The target is the middle component of a three-component ABC system from Pseudomonas.

Target sequence: MTTGAADHIYTLHRTPFAMAPLLHAFHDEAEAKENGILLSYLILPLLLYPPMQKFLKGANKRSTLRTMCDDHRRLIGLDVRVQEFKPLTNSALQILVTEKRVALGEGMTLTSIGLIHEKSARADLLKMSKKLAAIFADIEVVSIYRTLGLKSL

Starting binder sequence: MKAKELLKEVKEIKKLVKEWSQYLWEKTKKQAESSNLSTPEKAAYLLVNAPEIFRTRLKIMNILEDIEDEIILEEEEEEEEEEE

Co-folded model of the target and the binder:
Amino acid sequence: MTTGAADHIYTLHRTPFAMAPLLHAFHDEAEAKENGILLSYLILPLLLYPPMQKFLKGANKRSTLRTMCDDHRRLIGLDVRVQEFKPLTNSALQILVTEKRVALGEGMTLTSIGLIHEKSARADLLKMSKKLAAIFADIEVVSIYRTLGLKSL
Amino acid sequence: MKAKELLKEVKEIKKLVKEWSQYLWEKTKKQAESSNLSTPEKAAYLLVNAPEIFRTRLKIMNILEDIEDEIILEEEEEEEEEEE
């Protein structure tokens, strides 16, 4: 286990309390869709990866899932990161459901039903989370996973 | 059997897989609701089960998409041969 000042700084920023608003902002921007809860597991591995952050900061109306995936360097190790972030994502989702900020619904939908607690999250990450939701709009969750090269969760 | 008919059958199977996975989710929700679990425990139970249901759906959908791609490729090859 590596311990140092840089590691502690990253750990403090990656608490479930700080991550929950990022997931909430994603689902608040997205319309509820079938299997939508499963997109939650993609949010942190994508948002907290610097090559993807560079893309999302510059993203606009012409940015699509296809253009996001054109640079394979953005997707290196994504399957590993999805697994590594699962516990943090689960904790953040549990906070959101328990505090009645999101609701689990029919078809594995996740619907935003409360206000986003923006004070606990970085503003730039909140903006990038909303951009990610827009990039995934109108695409089935299975297709998103396939396009990202993810054959399992 | 023609490519169009095969693609229609694959689409019907995809529909059934979607319906079956949705059925499993509703069953899982009913199990959580019938339990004495607290709200946080119910959320944890559901969040553990959602990825498992989806993993199976994703595997099957990958297979069906590969089959569709092969049917389309074979149809394109047949059309090219007929143009001669």

All structures and effects described here come from comparing computer predictions, and none was measured.

## Candidate A50K/F54W

Problem: What does A50K/F54W, in the binder's second helix, do to the starting design?

Solution: Computed binding goes down sharply. In the parent, A50 only grazes target I37, L38 and M108, while F54 nestles among target L38, V141, V142 and Y145. The candidate has no reliable placement. A charged lysine or a larger ring could each disturb this nonpolar patch, but their effects cannot be separated.

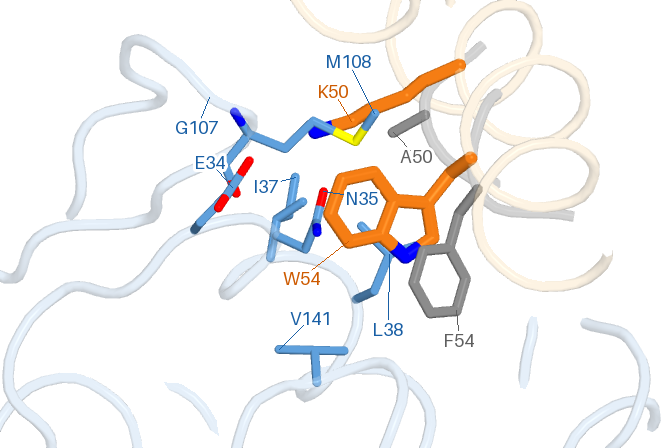
A50K/F54W laid onto the parent's pose near target I37, L38, M108 and V141, with old side chains gray, new ones orange and target residues blue. Each close-up shows one of several predicted models, with close polar atoms joined by dashes; the text follows the consensus of the predictions, so the two can differ.

## Candidate F54M/R57N

Problem: How does F54M/R57N fare in the same helix?

Solution: The pair is predicted to be very harmful. It removes the F54 ring and shortens R57, which lightly brushes target E34, N35 and V142. The resulting complex is too uncertain to show new contacts, and either replacement could be responsible.

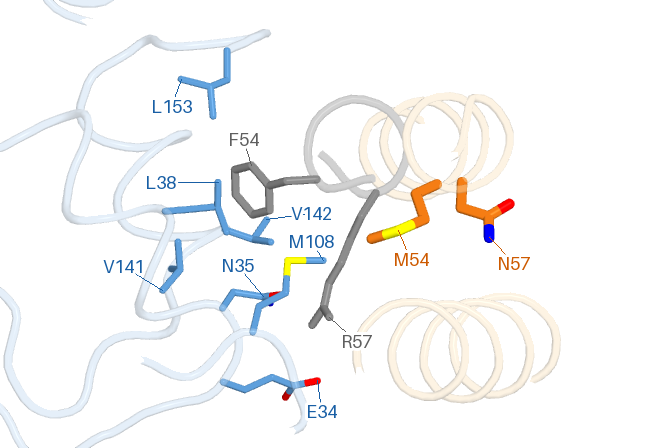
F54M/R57N laid onto the parent's pose near target E34, N35, L38 and V142.

## Candidate R55Y

Problem: What follows from R55Y, which trades a positive charge for an aromatic ring?

Solution: It is predicted to weaken binding. Binder R55 hydrogen-bonds to the backbone of target L153 but lies near the similarly charged target K86. Tyrosine removes that charge, yet the candidate cannot be placed with confidence, so perhaps the bulky ring fits poorly.

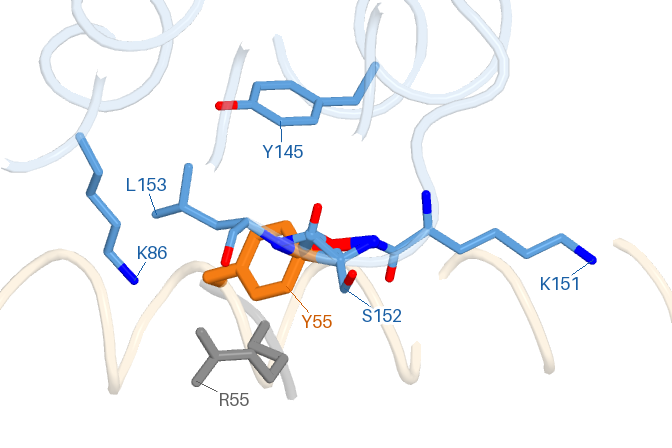
R55Y beside target K86, S152 and L153.

## Candidate K29R

Problem: Does K29R, in the first helix, matter when the charge stays the same?

Solution: Computed binding goes up greatly. Lysine scarcely reaches target G105 and E106, whereas arginine rests against both, and binder W25 gains contact with E106. Arginine's longer reach and flat tip probably cover this edge better. This candidate becomes the parent.

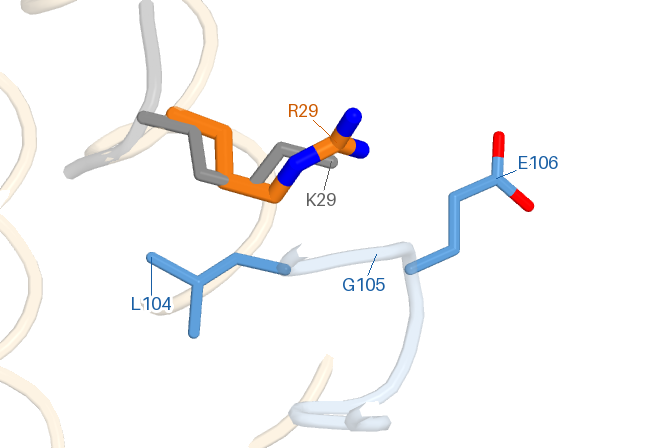
K29R beside target L104, G105 and E106.

## Candidate P40M/L46D

Problem: What happens with P40M/L46D, early in the second helix?

Solution: The pair is predicted to weaken binding severely, leaving no dependable model of the complex. In the parent, the P40 backbone hydrogen-bonds to target Q94, and L46 leans on target L104. Aspartate is a poor chemical partner for leucine, though the loss of proline may also contribute.

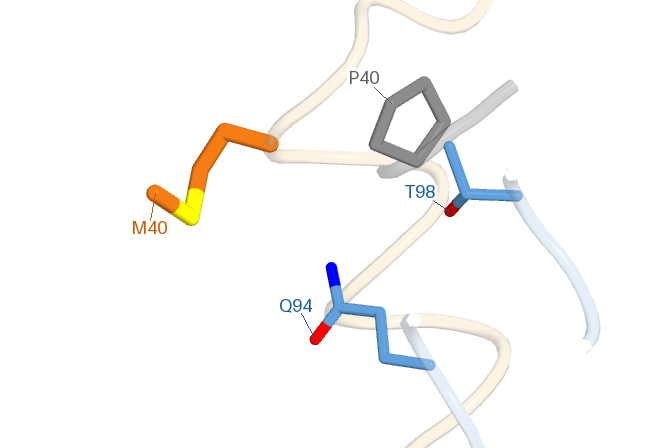
P40M, from P40M/L46D, laid onto the parent's pose near target Q94 and T98.

## Candidate T39E

Problem: How does the binder respond to T39E, an added negative charge in the second helix?

Solution: Computed binding goes down. Neither threonine nor glutamate makes lasting contact with the target, so the contacts do not explain the loss.

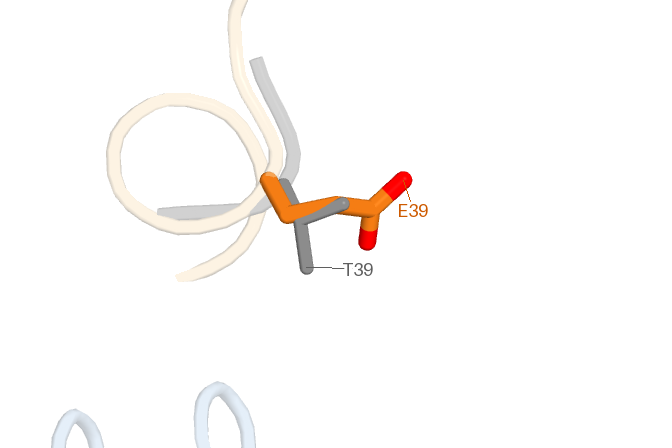
T39E, with no target residue close enough to be drawn.

## Candidate A43T/R55N

Problem: What is the effect of A43T/R55N, two polar replacements in the second helix?

Solution: Together they are predicted to be helpful. T43 keeps alanine's contact with target V97 and adds target Q94, which binder L47 stops touching. N55 retains the hydrogen bond to the target L153 backbone and settles against S152 and L153, with no positive charge near K86. Unlike tyrosine, asparagine may be compact enough for this spot, but neither replacement can be credited alone. Both pass into the new parent.

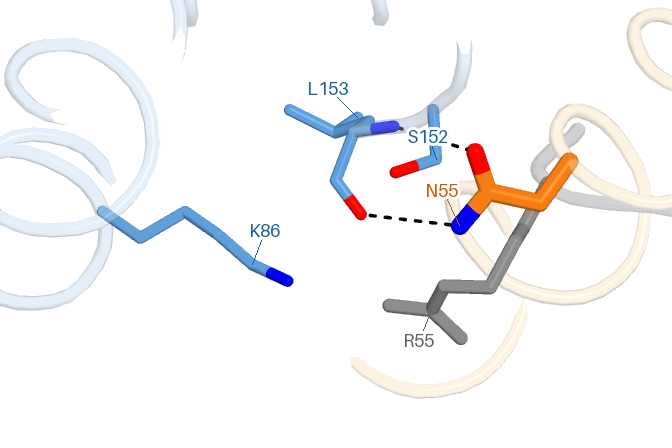
R55N, from A43T/R55N, beside target K86, S152 and L153.

## Candidate L47N

Problem: What does L47N, a polar side chain of similar size in the second helix, change?

Solution: Computed binding falls steeply. Binder L47 lies against target L93, and with asparagine the binder's position becomes uncertain. An amide probably cannot stand in for this leucine-to-leucine contact.

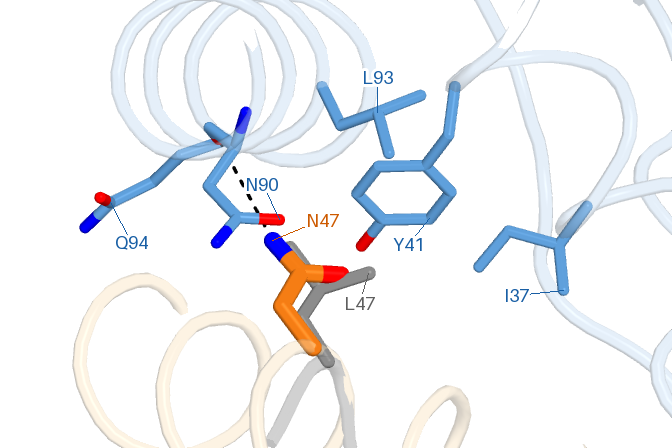
L47N among target I37, Y41, N90, L93 and Q94.

## Candidate F54M

Problem: How does F54M fare on its own?

Solution: It is predicted to be very harmful. The parent's F54 touches target N35, L38, V141, V142 and Y145, while methionine keeps only N35 and L38. Binder N62 gains a backbone hydrogen bond to target R146, which does not compensate. A slender, flexible chain seems unable to span the site as the ring does.

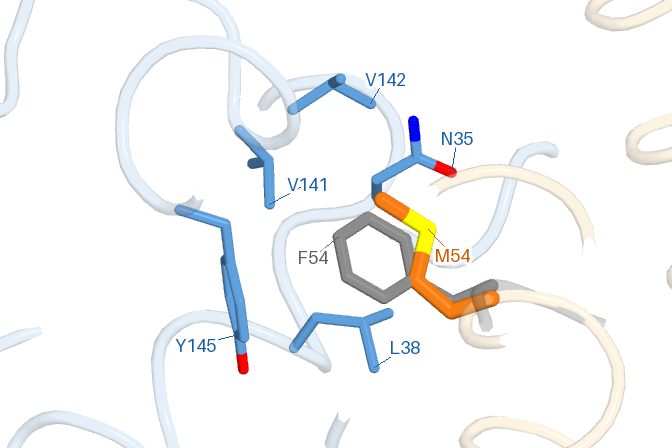
F54M among target N35, L38, V141, V142 and Y145.

## Candidate R57K

Problem: What comes of R57K, an exchange of positive side chains in the second helix?

Solution: The replacement is predicted to be harmless, with no clear gain. Both residues form a salt bridge with target E34, suggesting that either can supply the charge. The N62 backbone bond to target R146 appears here too. The parent keeps R57.

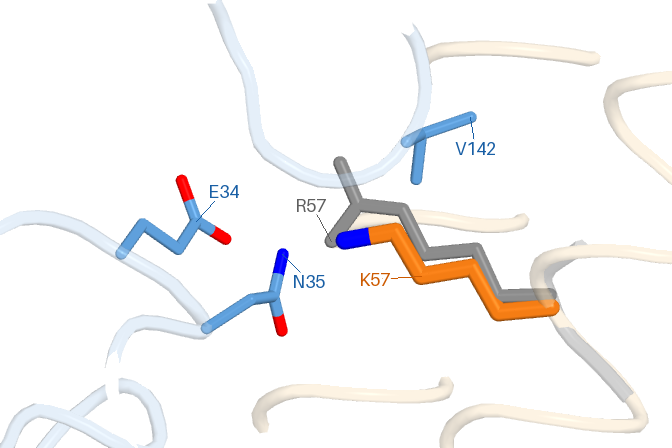
R57K near target E34, N35 and V142.

## Candidate F54Y

Problem: What does F54Y do by adding a hydroxyl to the ring?

Solution: Computed binding goes down sharply. Tyrosine still touches target N35, L38, V141 and V142, adds M108 and hydrogen-bonds to the V142 backbone, while binder N62 again gains its bond to R146. However, contact with target Y145 is lost, as it is with methionine. That contact may matter more than the additions, or the hydroxyl may be costly to bury.

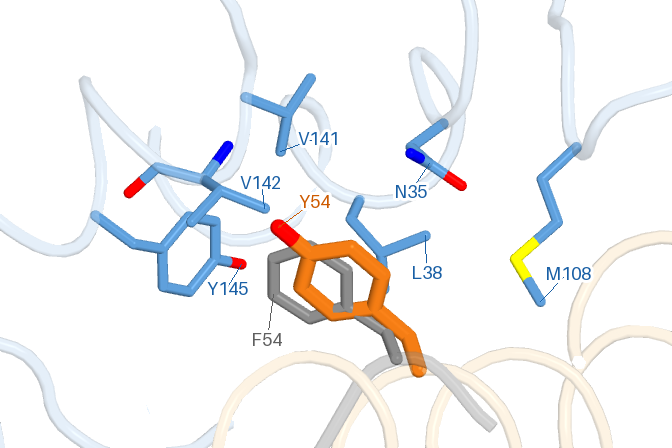
F54Y among target L38, M108, V141, V142 and Y145.

## Candidate E65Y

Problem: How does E65Y, farther along the second helix, affect binding?

Solution: It is predicted to strengthen binding. Glutamate and tyrosine both lie against target R146, so the contacts alone do not show why. An aromatic face can pair well with arginine's flat, charged tip, which is one possible reason. Y65 is carried into the new parent.

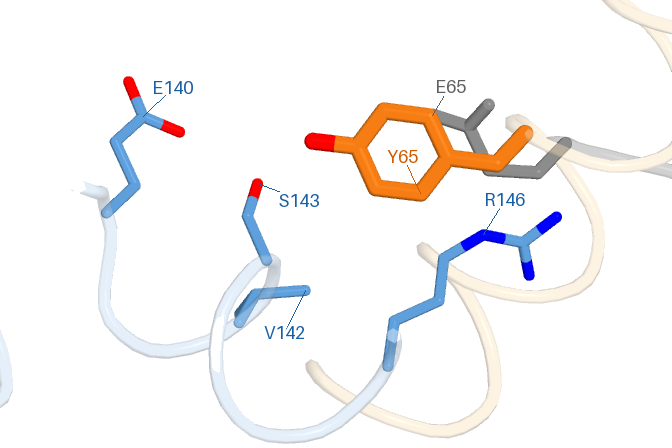
E65Y near target V142, S143 and R146.

## Candidate W25Y

Problem: What results from W25Y, a smaller aromatic in the first helix?

Solution: A large drop in computed binding follows. W25 covers target I37, E106, G107 and M108 and hydrogen-bonds to the G105 backbone. Tyrosine keeps only G107 and M108, and binder K18 loses its contact and salt bridge with target E34. Tryptophan's broad surface and ring NH both appear to help seat this helix.

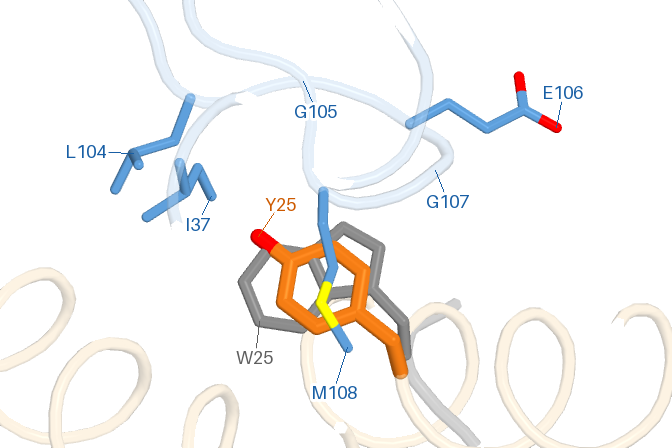
W25Y beside target I37, G105, E106, G107 and M108.

## Candidate Q22N/P40Q

Problem: What does Q22N/P40Q, one replacement in each helix, bring?

Solution: Computed binding stays about level. The shorter N22 still hydrogen-bonds to target E34. Q40 preserves the backbone hydrogen bond to target Q94 and also rests against that residue. The existing bonds survive, which may explain the tolerance, and the parent is retained.

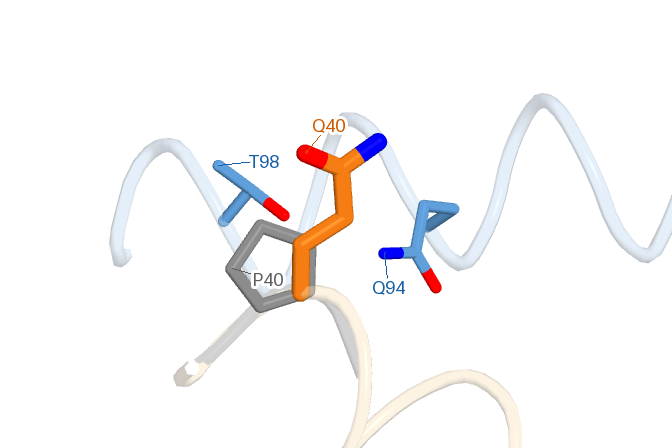
P40Q, from Q22N/P40Q, near target Q94 and T98.

## Candidate K18R/P40Q

Problem: And how does the combination K18R/P40Q compare with the parent?

Solution: The pair is predicted to be neutral. R18 reproduces lysine's contact and salt bridge with target E34. Q40 again keeps the backbone bond to target Q94, this time touching T98. That bond evidently does not require proline. Neither replacement is carried forward.

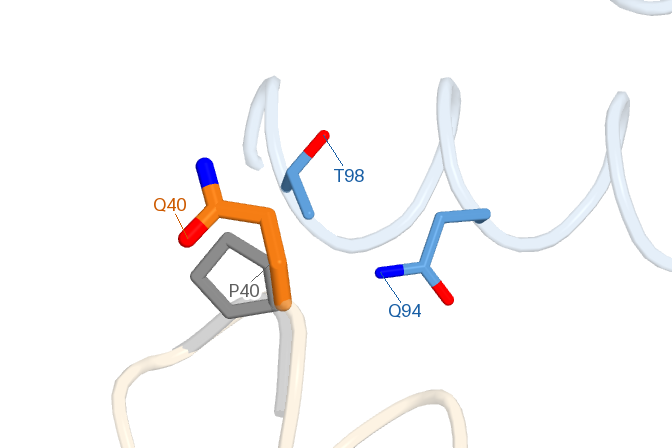
P40Q, from K18R/P40Q, near target Q94 and T98.

## Candidate L46F

Problem: What happens with L46F, a larger nonpolar side chain in the second helix?

Solution: It is predicted to weaken binding greatly. Phenylalanine touches target L104 just as leucine does, while binder L47 gains target N90 and binder F54 gains target L153. These contacts do not account for the loss, though the ring might shift how the binder sits.

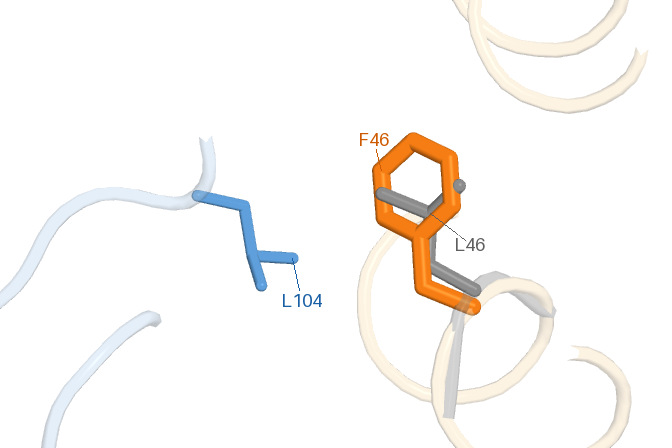
L46F beside target L104.

## What the target wants

The best design carries K29R/A43T/R55N/E65Y. Its computed binding is far above that of the starting design, and its interface is modelled with confidence.

Final binder sequence: MKAKELLKEVKEIKKLVKEWSQYLWEKTRKQAESSNLSTPEKTAYLLVNAPEIFNTRLKIMNILYDIEDEIILEEEEEEEEEEE

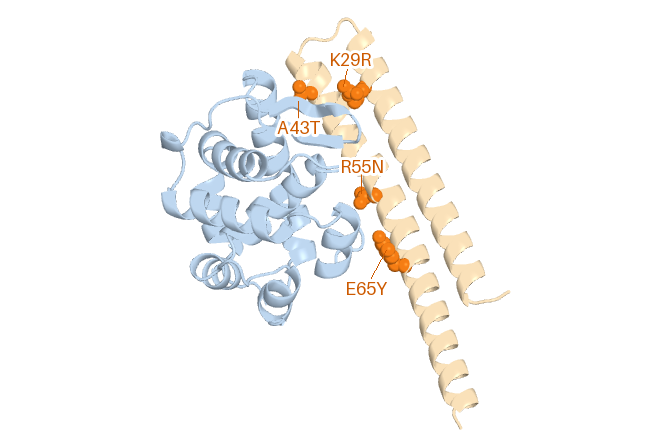
The whole final complex, with the target pale blue, the binder pale orange and side chains that differ from the start as orange spheres.

The predictions favor a closely fitted nonpolar center: phenylalanine at binder position 54 against target L38, V141, V142 and Y145, and leucines at 46 and 47 against target L104 and L93. Binder P51, I53, L58 and M61 extend this surface, though they are untested. Along target G105 to M108, the preference is for tryptophan at binder position 25 and arginine at 29.

Around that center, the models favor threonine at 43 together with asparagine at 55, and tyrosine at 65 against target R146, which also forms salt bridges with binder D66 and D69. Target E34 accepts lysine or arginine from binder positions 18 and 57, and either amide side chain from 22. Position 40 tolerates glutamine in the pairs tried.

The predictions argue against methionine or tyrosine at 54, tyrosine at 25 or 55, phenylalanine at 46, asparagine at 47 and glutamate at 39. Lysine at 50 and aspartate at 46 are also suspect, although each appears only alongside another replacement.